# A nanobody against a loop of ferrous iron transport protein A

A proline marks this site on bacterial ferrous iron transport protein A. It lies in a long loop, among alanines and valines that offer a binder small hydrophobic surfaces and accessible backbone. The binder was a 118-residue nanobody, and each variant was made from the best design so far, called the working design. All structures and binding outcomes were computed, not measured.

Target sequence: MSHPAEPIHRDAISPDRVPRAREDHVAEAPVSLASLEVGATARVVSVDAEGPAGRRLQDLGFVPGTLVEVRRRAPLGDPVEFELRGTHLCLRRGEAARIRVRRA

Starting nanobody: QVQLQESGGGLVQAGGSLRLSCAASGTISNIFWRGWYRQAPGKEREFVATIESSGVTNYADSVKGRFTISRDNAKNTVYLQMNSLKPEDTAVYYCAVKLRSRPRLLYWGQGTQVTVSS

The two are predicted to dock like this:
């Protein structure tokens, strides 16, 4: 099963080829919002805030703790539509790449 | 089915540099990211740096500006260049891989010891 109830190592084998540890043994690594698939939900960790582009993303609501859902991609994969705070908005892949998130 | 082999750890004086390597073998398709965690004695294993399949990199605040993650896709290898090392960087460094096909699992290497003397 992909979601066992208790986080116990079932195997005595080394961690290199079998399920080793549950995700709750370590904090999730942050990832780029641009890298998430449609349907994914995540919380904002930070935005690369250099210059007007970063400030605009923060003004749009991409601030730490905000829940973001990836809604859809245009047919060529760019831009991508997101939902946050009940608002739908599109970002190009390069804009979304400035936003670090942790999957929820 | 992923096997990870770290190398490059060792003893180095403060201010020095080390480069860690992690070669991946086995069935490695649909990689989300590769990266490094570390664990100091008595502490929890913590994120250090990752590089996503897109090339995007992510760093812990404690290492930004000093550590650089990079990759060589032809060799299925990820590197961690560690500069300006401090005694607090002393830890076992673990290579980690997240596959998109198994989103709740991390694949870990055996770890390589890095010791920074003052």
């Amino acid at each position: 099963m992909s979601h066992p109830a208790e986080p116990i190592h079932r195997d005595a084998i080394s961690p290199d080829r079998v399920p080793r540890a549950r995700e709750d043994h370590v904090a999730e690594a942050p990832v780029s919002l641009a890298s998430l698939e449609v349907g994914a939900t995540a919380r904002v960790v930070s935005v690369d805030a250099e210059g007007p582009a970063g400030r605009r993303l923060q003004d749009l609501g991409f601030v730490p703790g905000t829940l973001v859902e990836v809604r859809r991609r245009a047919p060529l994969g760019d831009p991508v539509e997101f939902e946050l705070r009940g608002t739908h908005l599109c970002l190009r892949r390069g804009e979304a790449a400035r936003i670090r998130v942790r999957r929820a | 089915q992923v096997q990870l082999q770290e190398s490059g750890g060792g003893l180095v004086q403060a201010g020095g540099s080390l480069r860690l390597s992690c070669a991946a073998s086995g069935t490695i398709s649909n990689i989300f990211w590769r990266g490094w965690y570390r664990q100091a004695p008595g502490k929890e294993r913590e994120f250090v740096a990752t590089i996503e399949s897109s090339g995007v990199t992510n760093y812990a605040d404690s290492v930004k500006g000093r550590f650089t993650i990079s990759r060589d896709n032809a060799k299925n290898t990820v590197y961690l260049q560690m500069n300006s090392l401090k005694p607090e960087d002393t830890a076992v460094y673990y290579c980690a891989v997240k596959l998109r096909s198994r989103p709740r699992l991390l694949y870990w290497g055996q770890g390589t010891q890095v010791t920074v003397s003052s």

Numbering runs sequentially along each chain and follows no antibody scheme. In the starting model, the nanobody's framework held much of the loop: Y37, R45 and W108 lay against target V26, Y37 hydrogen-bonded to the backbone of target A27 and A29, and F47 covered target A29 and P30. CDR1 and CDR2 met the stretch from target A29 to L36, and CDR2 also reached R100 on a target strand.

## CDR2 and the CDR3 flank

Against the target, the N58D form was predicted to perform far worse than the working design. In CDR2, N58 had hydrogen-bonded to the backbone of target P30 and to target R100, whereas the variant had no reliable pose. Aspartate might seem a natural partner for arginine, but it cannot donate a hydrogen bond to a backbone carbonyl, and its charge may have been costly beside the proline.

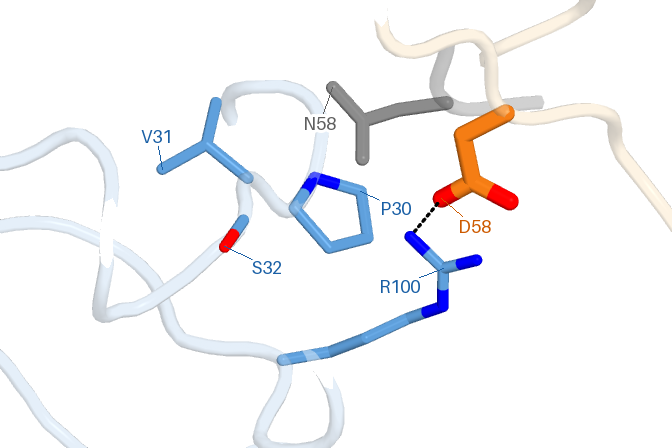
N58D beside target P30, V31, S32 and R100, with the old side chain gray, the new one orange and target residues blue. Throughout, dashed lines are the polar contacts of just the one model drawn; the text counts only contacts that most of the models share.

The thing to know about Y107L is that it left the predicted interaction about the same. This CDR3 tyrosine had only grazed target R20, and leucine grazed target P19 instead. The pose shifted and binder R104 lost its contact with target E23, which suggested that this flank contributed little.

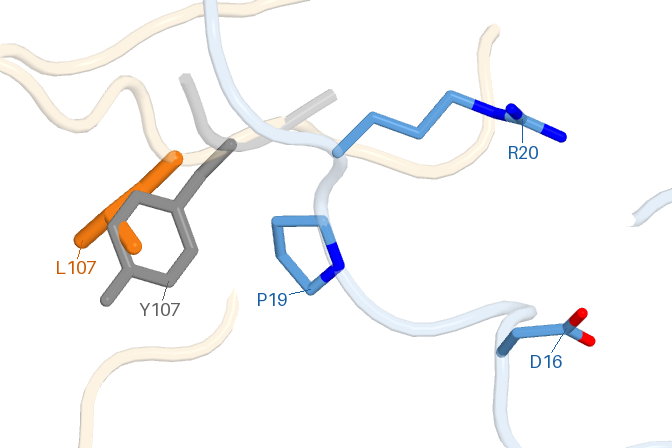
Y107L with target D16, P19 and R20.

The modelled interface after E52D was plausibly less stable. In CDR2, E52 had rested on target V31 and S32, hydrogen-bonding to the S32 backbone and to S35. The shorter aspartate kept the backbone bond but exchanged the S35 bond for one to the S32 side chain. Binder W33, T50 and V56 gained contacts, while Y37 lost its bond to the target A29 backbone. Accommodating a shorter acid may have disturbed the framework's hold.

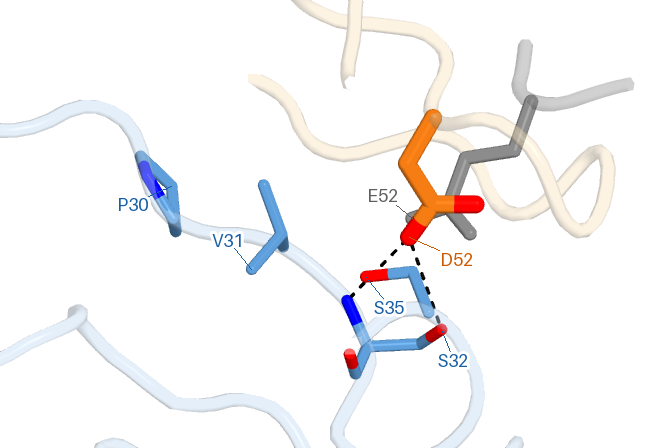
E52D with target P30, V31, S32 and S35.

R104N against the working design was a tie in predicted binding. The CDR3 arginine had leaned on target E23, while asparagine, in a shifted pose, only brushed target A21. Despite the opposite charges, the original pairing was apparently worth little.

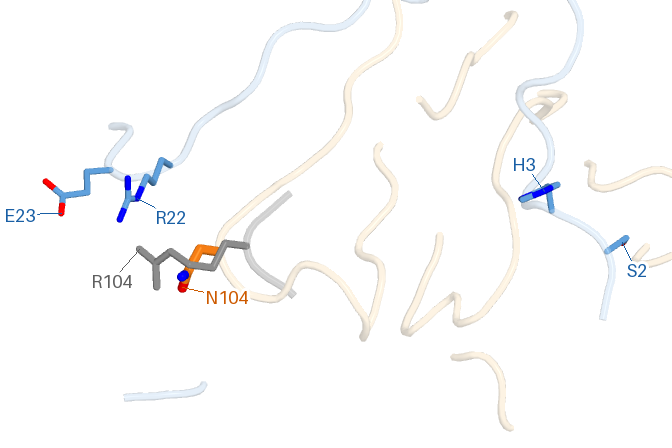
R104N with target S2, H3, R22 and E23.

## Polar side chains in CDR2 and CDR3

Relative to the working design, N58R greatly weakened the predicted association. No dependable pose replaced the one in which N58 bonded to target P30 and R100. A bulky cation could crowd the loop and repel the target arginine. Charges of both signs had now fared badly here.

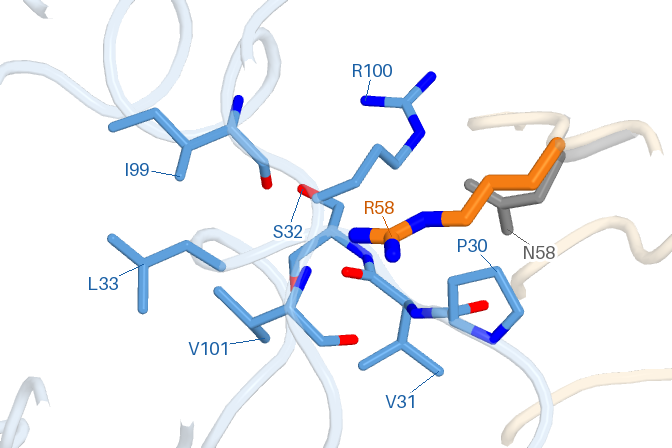
N58R laid onto the earlier pose, with nearby target residues including P30, V31 and R100.

The E52S form performed far worse against the target in the computation, and could not be placed with confidence. Serine can hydrogen-bond, but it is uncharged and probably too short to span target S32 and S35 as glutamate had.

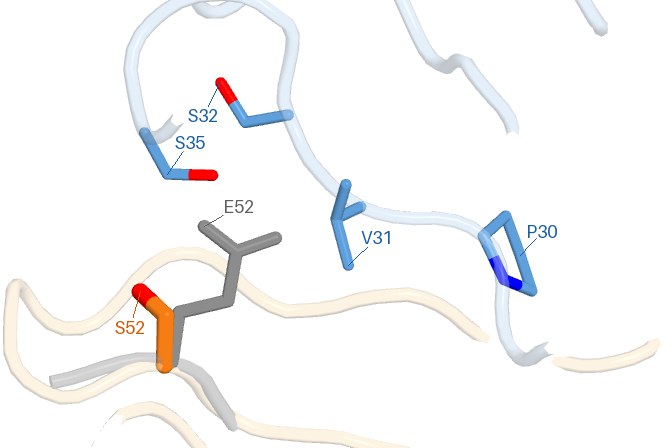
E52S laid onto the earlier pose, with target P30, V31, S32 and S35.

K98L sharply weakened the predicted interaction and left the pose uncertain. K98, in CDR3, had made no consistent contact with the target, so the contacts did not explain the loss. The lysine may have supported the shape of its own loop.

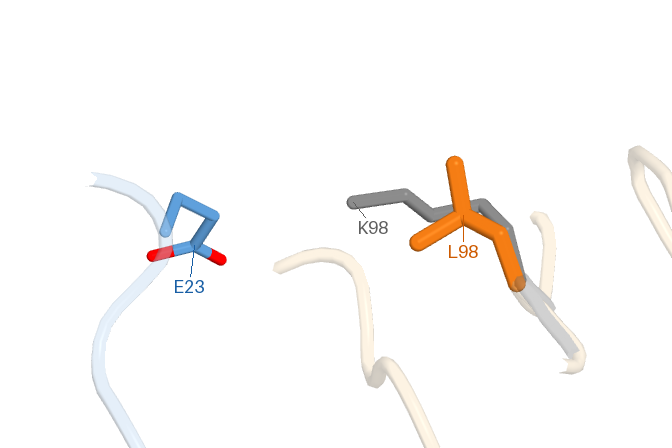
K98L laid onto the earlier pose, with target E23.

After E52Y, the modelled interface was plausibly far less stable, and no trustworthy pose emerged. Tyrosine has ample length, but its rigid, neutral ring probably could not reproduce glutamate's bonds to target S32 and S35. Together, the substitutions at position 52 suggested a need for both a carboxylate and sufficient reach.

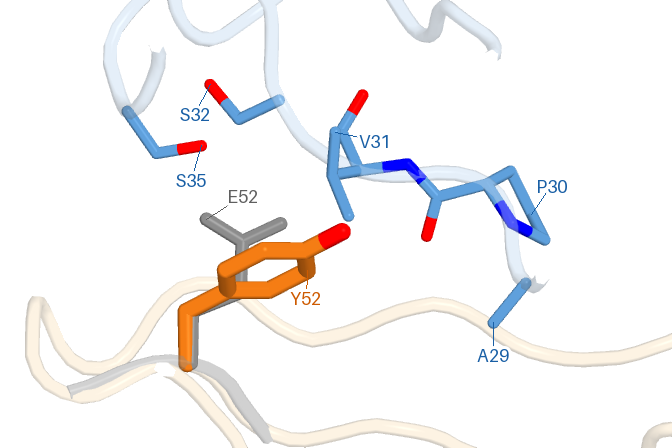
E52Y laid onto the earlier pose, with target A29 through S32 and S35.

## The edge of CDR2 and the CDR3 loop

Between T57G and the working design, predicted binding was about even. T57 had hydrogen-bonded to target R100 through its backbone, and glycine kept only a faint contact. Binder E52 traded its bond to target S35 for one to S32, and binder R104 left target E23. The threonine side chain appeared dispensable.

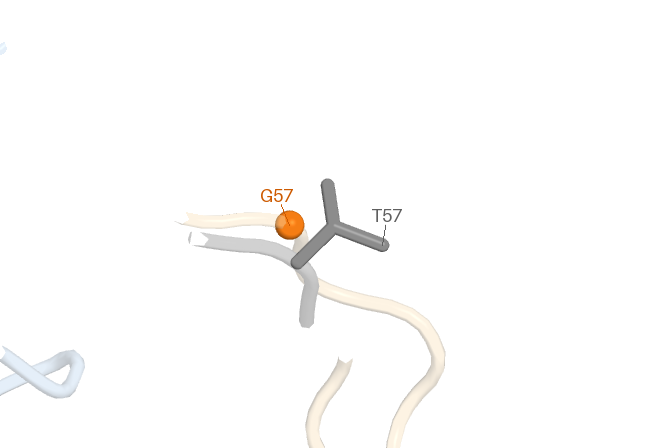
T57G, with no target residue close enough to be drawn.

Relative to the working design, T57W did not appreciably alter the predicted association. Tryptophan also gave up the backbone bond and merely skimmed target R100, and binder R104 again left target E23. When the smallest and largest side chains do equally well, the position probably faces away from the target.

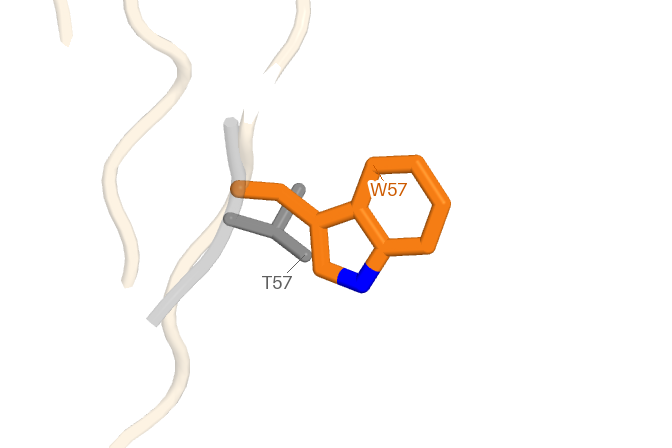
T57W, with no target residue within drawing range.

The P103L form was predicted to perform worse than the working design. Neither residue at this CDR3 position touched the target consistently, so the contacts offered no explanation. Proline restricts the backbone, and removing it may have loosened the loop.

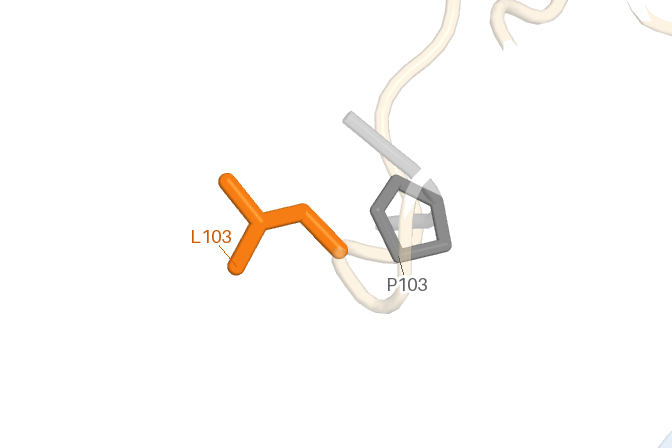
P103L, with the old binder laid onto the new pose and no target residue near enough to show.

## The patch at target P30, V31 and R100

The point about N58I is that it strengthened the predicted interaction, and this variant became the working design. Isoleucine gave up asparagine's hydrogen bonds and nestled against target P30, V31 and R100. Nearby, binder E52 gained a bond to target S32 but lost its S35 bond and its packing on V31 and S32. Proline, valine and the aliphatic stem of arginine can form a hydrophobic patch, which would also fit the poor showing of both charged substitutions.

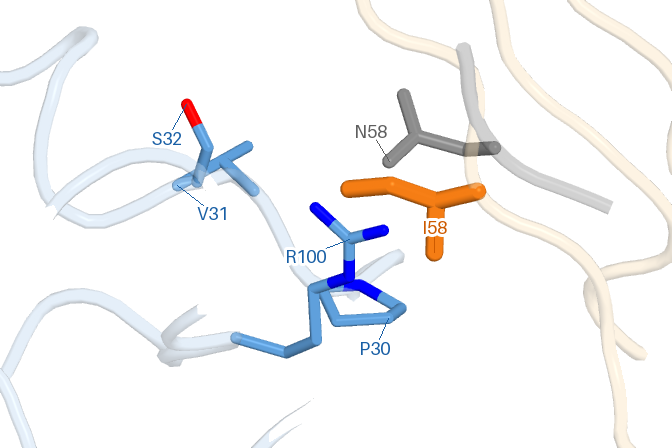
N58I with target P30, V31, S32 and R100.

With I58L, the modelled interface was plausibly less stable, so I58 stayed. Leucine touched the same target residues, P30, V31 and R100, but the pose shifted. Because the two side chains are isomers, shape was the likely difference: branching next to the backbone may have fitted this patch better.

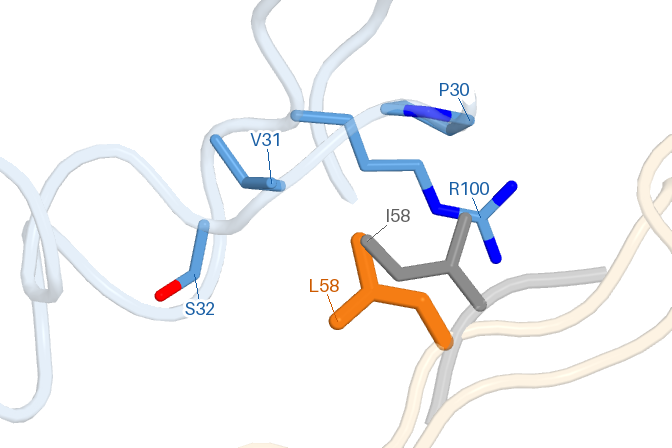
I58L with target P30, V31, S32 and R100.

## The CDR3 backbone and the CDR2 face

L105P against the working design gave the predicted advantage to the variant, and it was carried forward alongside N58I. The pose shifted, but neither residue made a lasting target contact that could account for the gain. One possibility is that proline stiffened CDR3 in a useful conformation.

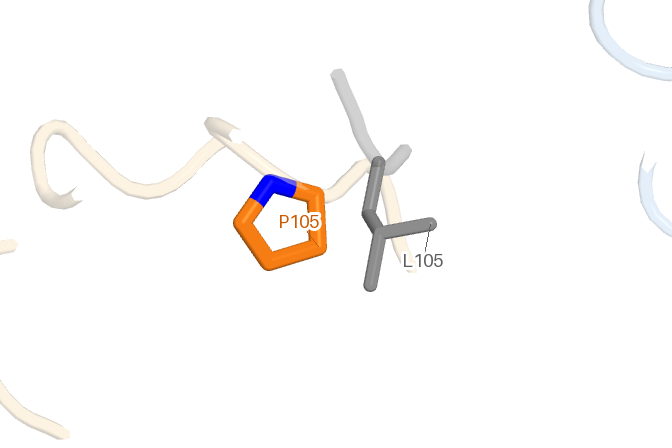
L105P, with the old binder laid onto the new pose and no target residue near enough to show.

Relative to the N58I+L105P working design, T57W left the predicted association essentially unchanged and was not kept. Here T57 had only grazed target R100, and tryptophan restored the backbone hydrogen bond. That bond had now been both lost and gained without a clear effect.

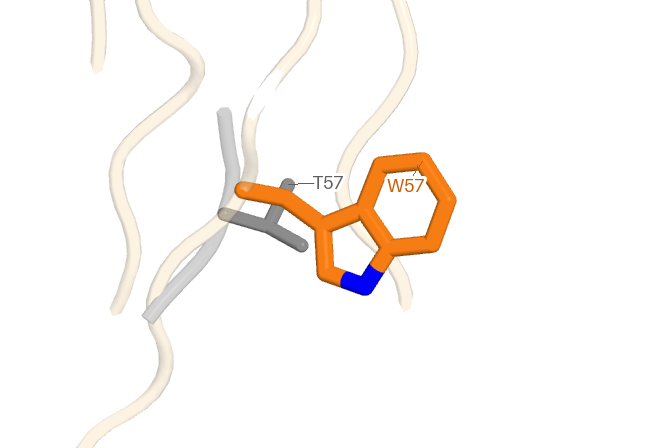
T57W, with no target residue close enough to appear.

In this background, the E52D form was predicted to perform far worse. E52 had been lying against target S32 and bonding to its backbone, its side chain and S35, whereas the aspartate variant had no credible pose. The penalty was larger than before, perhaps because the altered interface had less freedom to accommodate a short side chain.

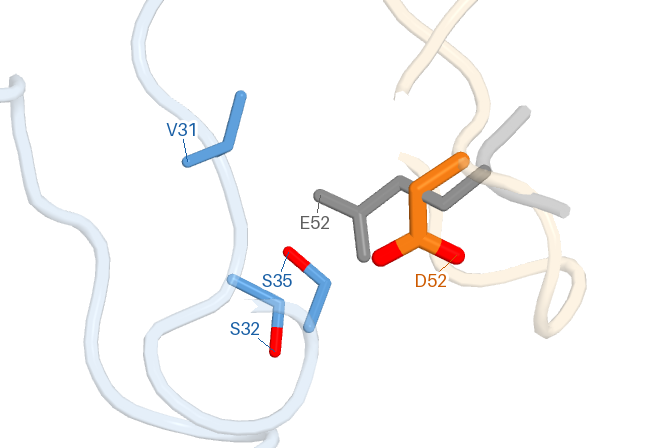
E52D with target V31, S32 and S35.

What mattered about T50E was that it greatly weakened the predicted interaction. T50, in CDR2, had lightly touched target A29 and P30, and the variant could not be positioned reliably. Glutamate probably forced bulk and charge against a nonpolar stretch. A light contact need not mean spare room.

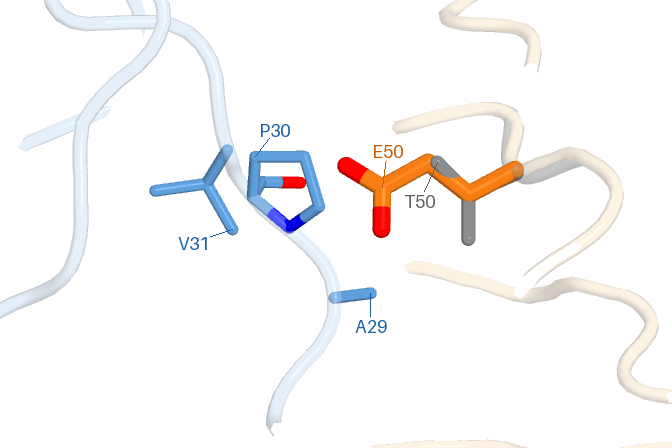
T50E laid onto the earlier pose, with target A29, P30 and V31.

## CDR1 beside target S35

The modelled interface after F32H was plausibly more stable, and the mutation was kept. F32 had pressed against target V31, S35 and L36. Histidine kept the V31 contact, lost L36 and hydrogen-bonded to S35, so a polar ring may have better suited this partly polar surface. The pose also shifted and binder R104 gained a bond to the target V26 backbone, which may have contributed.

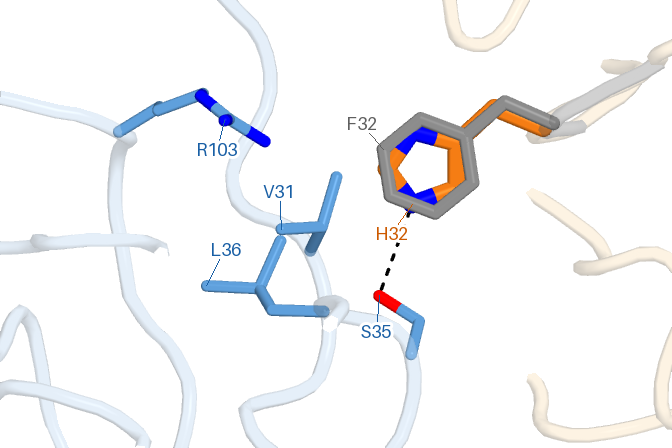
F32H with target V31, S35, L36 and R103.

## The whole interface

The best design was F32H+N58I+L105P, predicted to bind far better than the starting nanobody and modelled with a confident interface.

Final nanobody: QVQLQESGGGLVQAGGSLRLSCAASGTISNIHWRGWYRQAPGKEREFVATIESSGVTIYADSVKGRFTISRDNAKNTVYLQMNSLKPEDTAVYYCAVKLRSRPRPLYWGQGTQVTVSS

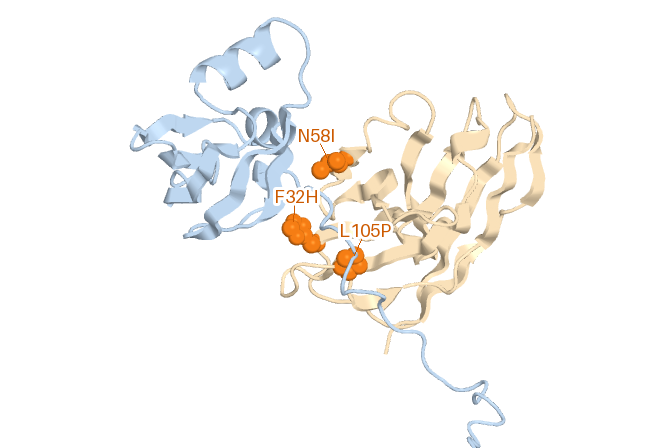
The final complex, with the target pale blue, the binder pale orange and side chains that differ from the start as orange spheres.

The predictions favored a binder that followed the target loop from V26 to S32 and reached S35. Binder Y37, R45 and W108 surrounded target V26, W33 and F47 covered target A29, and Y37 and the binder's own R100 bonded to target backbone. These positions were never varied, so their importance was inferred from contacts alone.

Among the tested binder positions, the predictions favored histidine at 32 beside target V31 and S35, glutamate at 52 to reach target S32, and isoleucine at 58 on the patch of target P30, V31 and R100. In CDR3 they favored K98 and prolines at 103 and 105, possibly for loop shape, while positions 57, 104 and 107 tolerated the substitutions tried. They disfavored charge or leucine at 58, a shorter or aromatic side chain at 52, glutamate at 50, and leucine at 98, 103 or 105.